Fitting a nanobody to the helices of SdhE

The surface this nanobody covers on SdhE, an FAD assembly factor from Pseudomonadota, has two neighbouring parts. One is a short loop between helices, with backbone groups available for hydrogen bonds. The other is a helix near the C-terminus that presents leucine and alanine side chains. All the structures and binding effects here are inferred by computation, and none has been observed in an experiment.

The target sequence is: MTEIQFKRARWRSRRGMRELDVLLNRFIDTHYKDLSAVTRNAFDALLKESDIDLYAWLTGRTAPSNAEFRLLVALIRGCSN

The starting nanobody is: QVKLQESGGGLVQPGESLTLSCAVSVRVSYIETLGWYRQAPGKQREMVASIGLLGNTKYLDSVKGRFTVSRDNTKNTVKLQMNSLKPEDTAIYYCNALNRFFKNGGDYWGQGTQVTVSS

The two are predicted to dock like this:
Amino acid sequence: MTEIQFKRARWRSRRGMRELDVLLNRFIDTHYKDLSAVTRNAFDALLKESDIDLYAWLTGRTAPSNAEFRLLVALIRGCSN
Amino acid sequence: QVKLQESGGGLVQPGESLTLSCAVSVRVSYIETLGWYRQAPGKQREMVASIGLLGNTKYLDSVKGRFTVSRDNTKNTVKLQMNSLKPEDTAIYYCNALNRFFKNGGDYWGQGTQVTVSS
Repeated sequence: MTEIQFKRARWRSRRGMRELDVLLNRFIDTHYKDLSAVTRNAFDALLKESDIDLYAWLTGRTAPSNAEFRLLVALIRGCSN
Repeated sequence: QVKLQESGGGLVQPGESLTLSCAVSVRVSYIETLGWYRQAPGKQREMVASIGLLGNTKYLDSVKGRFTVSRDNTKNTVKLQMNSLKPEDTAIYYCNALNRFFKNGGDYWGQGTQVTVSS
């Protein structure tokens, strides 16, 4: 994992929504560098989804239809509390 | 790095129930899959039950309807409720954690707890 990948993920995690930004930045700062390559690639793909979808998923209002994203969202929420 | 500690095994009569518990040293909400395996003398270890991060469960066919696996995120434990026990269930039961989310991940195993069902 390169410093460029970390910085890109951090930049993409700033969405302008307070609750979403807190969840994403906390996960990235705490865990991103330790993720397996497979999980990191899935996380980078997740960050390409819309703010509305990410907010709904990470706050538990809806769940992704994509199975890999469902697992990843559960991990992110589990790490936040 | 994940430490697992089983408890709740013992000697019981056929038809009785036991609850196995496994304490996990990290938050179970970080763990991709938690499960129970068993090994009888002279036999290979076999998966008995597993539970994924999303709550999805799998069971060995011979225990379906009798055993229930559950996860308690608050107490950081995984449990196996074993009802209607049979002599064929006699084995050492092992807690297992699989975590491929992190580059240090893999399979982790407890030391096992003996379950003996009288014949």

Residues are numbered sequentially along each chain, without an antibody numbering scheme. Mutations are always in the binder, and each mutant is built on and compared with the template, meaning the best design so far.

The first mutant is L54I/R100W/F102L/K103R. L54, in CDR2, rests on target R70 and L71. In CDR3, the backbone of R100 hydrogen-bonds to target S36, F102 lies against target H31, D34 and L35, and K103 bonds to the backbone of target K33 and D34. Following these mutations, predicted binding is greatly reduced, and no reliable bound structure emerges. Losing the ring at 102 may leave the target loop poorly covered, though any of the four could be responsible.

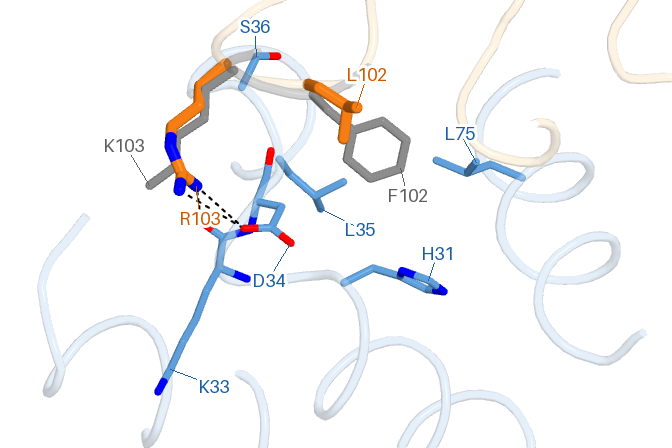
K103R and F102L near target H31, D34 and L35, with old side chains in gray, new ones in orange and target residues in blue. Only one of the repeated predictions is pictured each time, with dashes for its possible hydrogen bonds; some don't hold up in repeat predictions, and the text doesn't count them.

In Y30L/L53I/N99D/F102W, the CDR1 residue Y30 starts against target C79, L53 covers target L71, A74 and L75, N99 has no lasting contact, and F102 sits on the target loop. All told, this variant is predicted to bind more strongly, and it becomes the template. L30 and W102 keep their predecessors' contacts and both add target L75, while I53 lets go of L71. S29 loosens against target G78, and K103 loses its bond to target K33. The larger tryptophan plausibly helps by spanning loop and helix, but its share cannot be separated out.

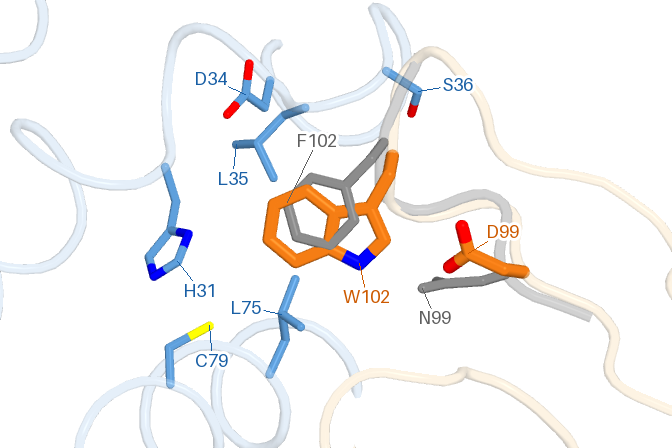
F102W and N99D, with target H31, D34, L35 and L75.

R100L/N104D changes one residue that bonds to target S36 through its backbone and another that makes no consistent contact. The pair probably makes no difference to predicted binding, so the template stays. L100 keeps the bond, as expected of an interaction that needs no particular side chain, and D104 also stays clear of the target.

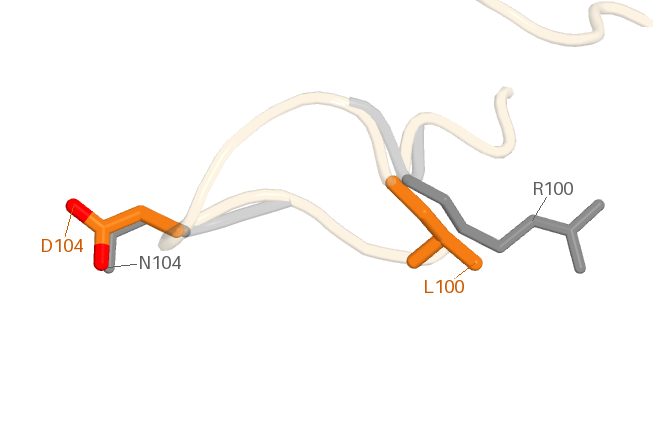
R100L and N104D, with no target residue near enough to draw.

Next comes R27P/L54F/F101Y/K103E. R27 bonds to the backbone of target N81, L54 meets target R70 and L71, and K103 forms a salt bridge with target D34. F101 does two jobs: its backbone bonds to target S36 and T39, and its ring lies on target L71 and L75. With these mutations, computed binding drops sharply, and the model cannot place the nanobody with confidence. One likely problem is that E103 would bring a negative charge up to an aspartate.

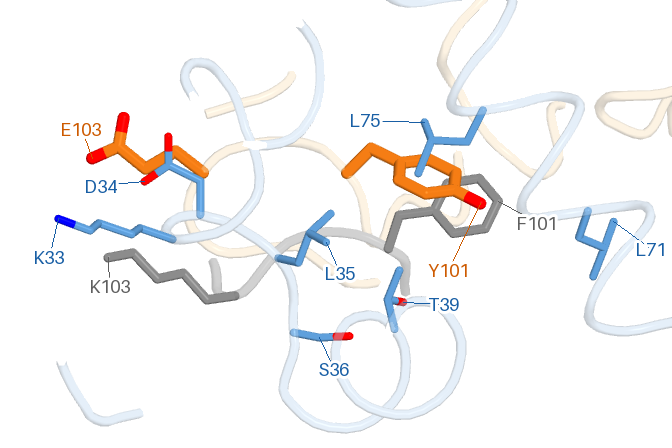
F101Y and K103E overlaid on the template's pose, near target D34, S36, L71 and L75.

R27E/E32I/I53Y/F101Y replaces the arginine bonded to target N81, a glutamate that grazes target L71, the isoleucine on target A74 and L75, and the phenylalanine between the leucines. Overall, the variant is expected to bind far more weakly, and its position on the target is uncertain. Two new tyrosines may crowd a surface that suits compact, nonpolar groups.

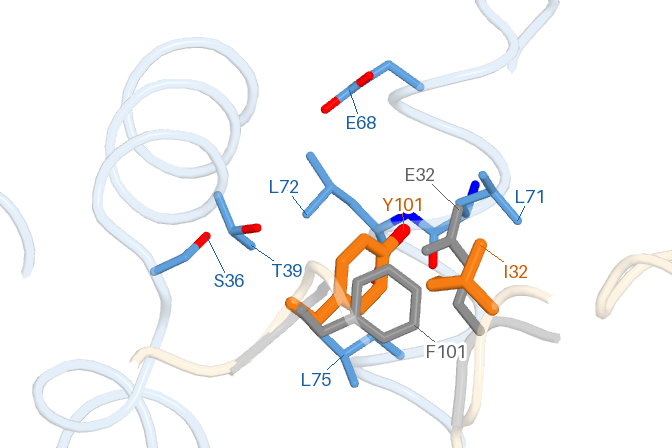
F101Y and E32I, with target S36, T39, L71 and L75.

In S29L/L30R/R100D/F101Y, S29 only brushes target G78, L30 lies on target L75 and C79, and R100 and F101 hold target S36. The set probably impairs binding severely, as the prediction yields no dependable complex. An arginine at 30 would put a charge on a greasy patch, although F101Y is again a suspect.

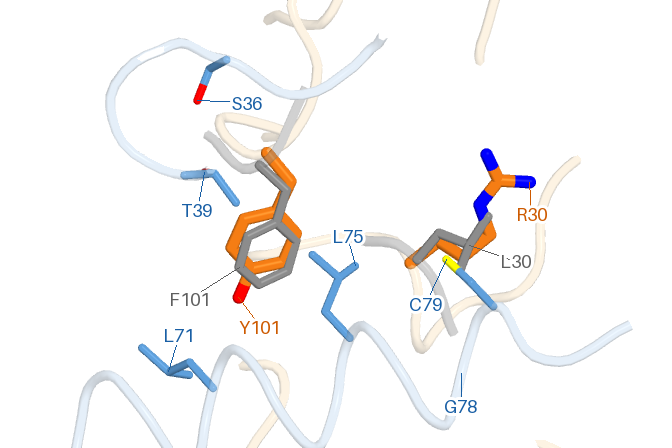
F101Y and L30R, with target L71, L75, G78 and C79.

R27Y/R100K/F101L/W102T alters the residues bonded to target N81 and S36, along with both rings that meet target L75. After these changes, modelled binding is much reduced, with no convincing arrangement of the two proteins. Leucine and threonine offer far less surface than the rings, which probably leaves the centre of the interface underfilled.

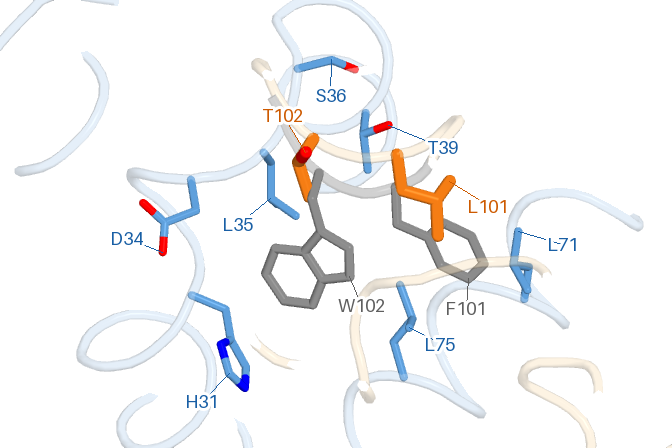
F101L and W102T, with target H31, D34, L35, L71 and L75.

R27S/L54I/R100Y/F101L involves the same links to target N81 and S36, plus two side chains that share target L71, namely L54 and F101. Taken together, the mutations give a variant predicted to bind much more weakly. I54 and Y100 preserve the old contacts, but S27 loses its hold. L101 still touches target L75, yet it misses L71 and gives up one bond to S36. Leucine may lack the ring's reach, though the loss at 27 could also count.

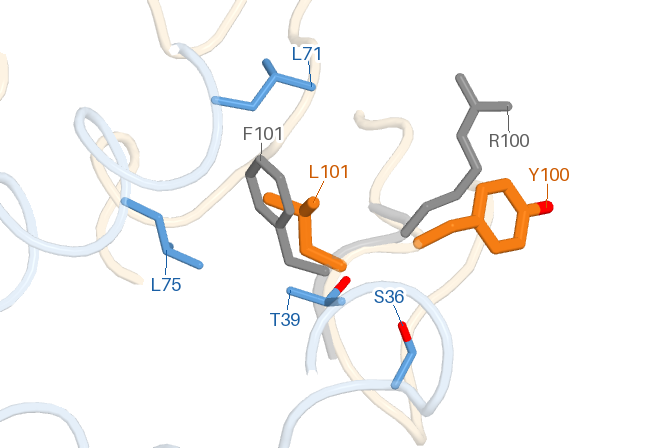
F101L and R100Y, with target S36, T39, L71 and L75.

L30I/L54T/R100G/F101G changes the leucine on target L75 and C79, the leucine on target R70 and L71, and the two residues bonded to target S36. It probably impairs binding badly, and the model settles on no trustworthy pose. Adjacent glycines remove a ring and may leave CDR3 too floppy to present its backbone to the target.

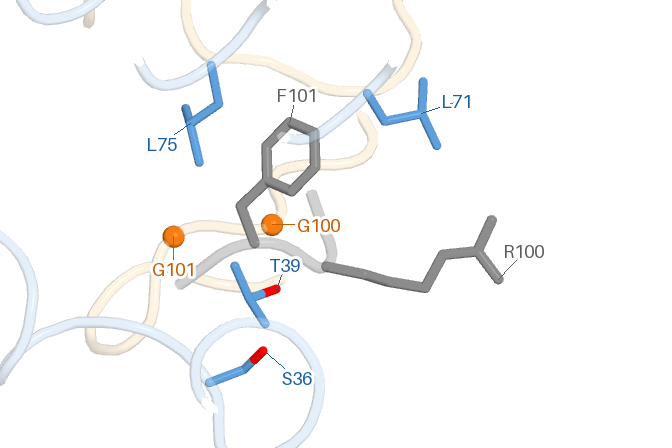
F101G and R100G overlaid on the template's pose, near target S36, T39, L71 and L75.

In I53L/R100E/F101L/W102F, all the old residues but R100 touch target L75, while R100 bonds to target S36. Following these mutations, predicted binding is reduced. L53 picks up target L71, E100 keeps its backbone bond, F102 matches the tryptophan's contacts, and K103 regains target K33. L101, however, leaves both leucines for target T39 and loses a bond to S36. Smaller side chains at 101 and 102 may seal the helix less well.

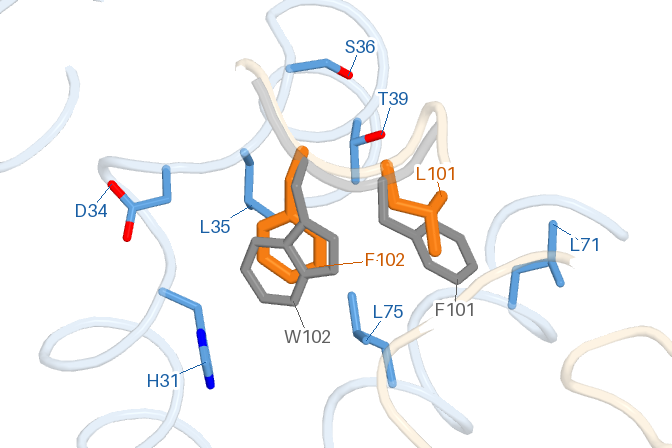
W102F and F101L, with target L35, T39, L71 and L75.

I53G/L54M/F101I/K103L replaces three side chains on the target helix, which together cover R70, L71, A74 and L75, and the lysine paired with target D34. All told, the variant is computed to bind far more weakly, and where it would sit is unclear. Glycine offers the helix no side chain and leucine cannot form a salt bridge, so both parts of the site probably suffer.

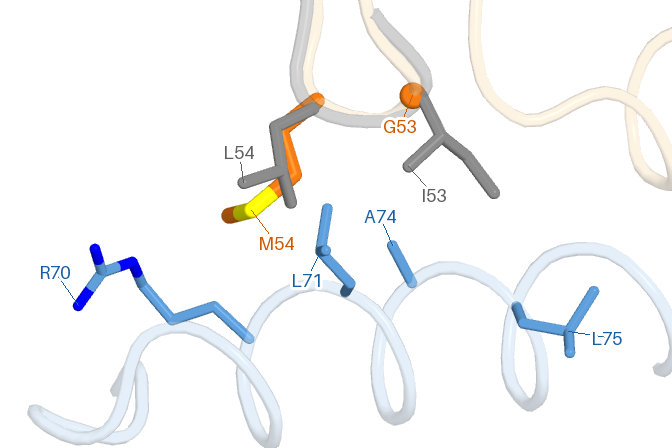
L54M and I53G overlaid on the template's pose, near target R70, L71, A74 and L75.

R27Y/L54F/F101R/W102Y changes the contacts with target N81 and R70 and both CDR3 rings beside target L75. These mutations probably weaken binding greatly, since no credible complex is predicted. Arginine at 101 looks especially costly, as it would push a charge against the target's leucines.

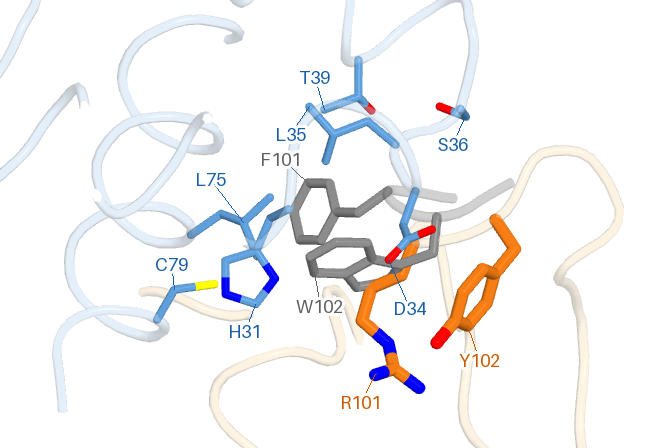
W102Y and F101R overlaid on the template's pose, near target H31, L35, T39 and L75.

F101Y/W102F changes only the two rings, the first on target L71 and L75, the second on target H31, D34, L35 and L75. With this pair, expected binding falls steeply. Y101 trades L71 for packing on target T39 and keeps only its backbone-to-backbone bond with target S36. F102 loses L75, while S29 moves back onto target G78. The added hydroxyl may fit poorly among the leucines and shift CDR3, which would agree with the poor showing of every F101Y mutant so far.

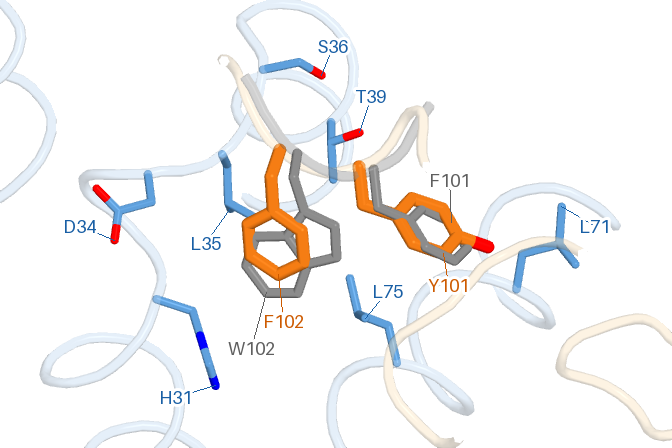
F101Y and W102F, with target S36, T39, L71 and L75.

In S29A/I53L/R100P/W102F, S29 skims target G78, I53 sits on target A74 and L75, R100 bonds to target S36, and W102 spans loop and helix. On balance, the variant is predicted to bind more weakly. A29 settles on G78, L53 and P100 keep the old contacts, and K103 regains target K33. But F102 loses L75, and F101 slips from target L71 toward T39. This again suggests that tryptophan fills the site better. The drop is milder than with F101Y/W102F, which casts further suspicion on the tyrosine.

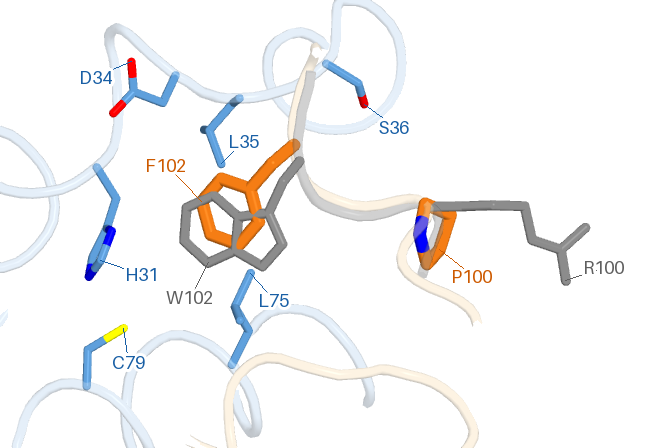
W102F and R100P, with target H31, D34, L35 and L75.

S29A/L54T/N56D/L98N changes the serine at the edge of target G78, the leucine on target R70 and L71, and two residues with no regular target contact. It probably improves binding, according to the model, and becomes the template. T54 touches only L71, which I53 now reaches too, while A29, D56 and N98 make no persistent contact. A smaller residue at 54 may give its neighbour room, but the contacts do not clearly explain the gain.

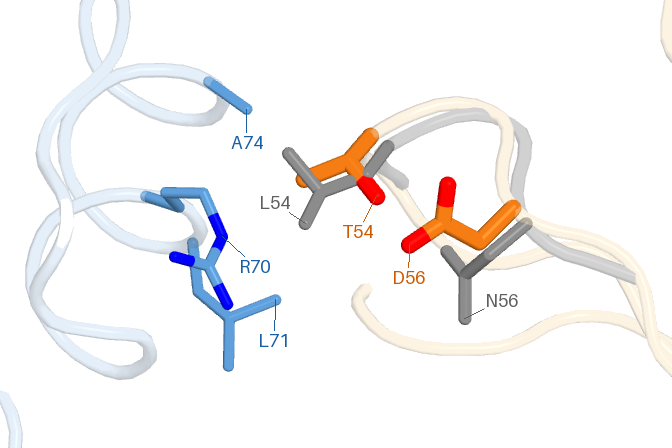
L54T and N56D, with target R70, L71 and A74.

In E32M/R100L, E32 grazes target L71, and the R100 backbone now bonds to both target S36 and T39. Following these mutations, predicted binding is enhanced, and both are kept. M32 has no stable contact, and L100 retains only the S36 bond. T54 gains target R70, and K103 trades its salt bridge for a bond to the backbone of target K33. W102 drops a contact with target C79 seen in the previous template. R100L appeared neutral earlier, so removing a charge beside L71 may be what helps, but that test used a different template and partner mutation.

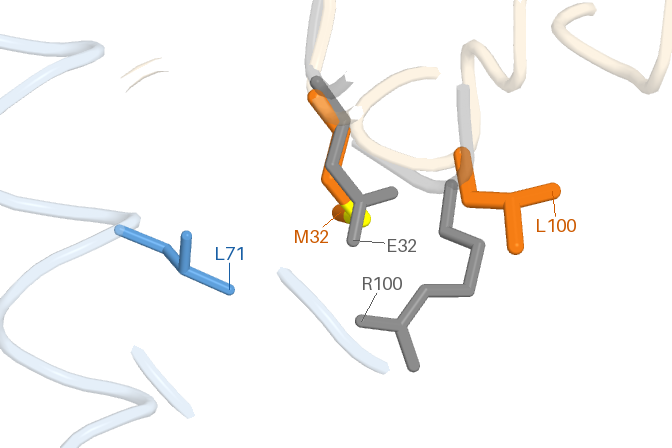
R100L and E32M, with target L71.

This is the best design overall, carrying S29A/Y30L/E32M/L53I/L54T/N56D/L98N/N99D/R100L/F102W. It is predicted to bind far better than the starting nanobody, and its interface is modelled with confidence.

Its sequence is: QVKLQESGGGLVQPGESLTLSCAVSVRVALIMTLGWYRQAPGKQREMVASIGITGDTKYLDSVKGRFTVSRDNTKNTVKLQMNSLKPEDTAIYYCNANDLFWKNGGDYWGQGTQVTVSS

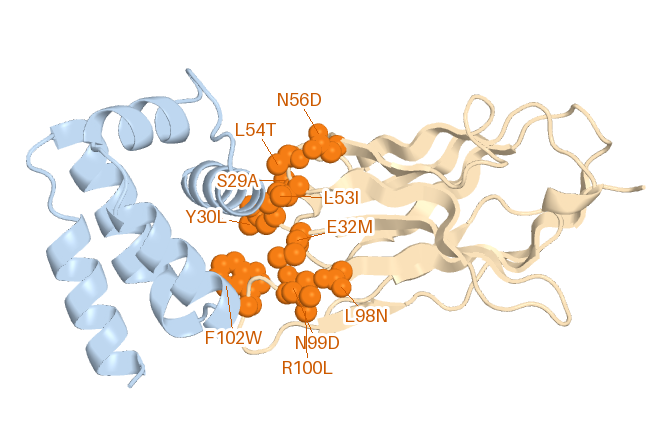
The whole final complex, with the target pale blue, the binder pale orange and the side chains that differ from the start as orange spheres.

On the target loop, the predictions favor a CDR3 whose backbone, from 100 to 103, bonds to D34, S36 and T39. Position 100 keeps its S36 bond with many side chains, so its identity seems secondary. Lysine suits 103, beside target K33 and D34. The core is phenylalanine at 101, on target L71 and L75, and tryptophan at 102, reaching from target H31, D34 and L35 across to L75.

Along the helix, the predictions favor modest side chains: leucine at 30 on target G78 and C79, isoleucine at 53 on target L71, A74 and L75, and threonine at 54 on target R70 and L71. Arginine at 27 adds a bond to the target backbone at G78. They disfavor charges against the leucines, an acid facing target D34, anything smaller than tryptophan at 102 and, above all, replacing F101. No mutation was tested alone, but every mutant that changes that phenylalanine, even to tyrosine, is predicted to bind more weakly.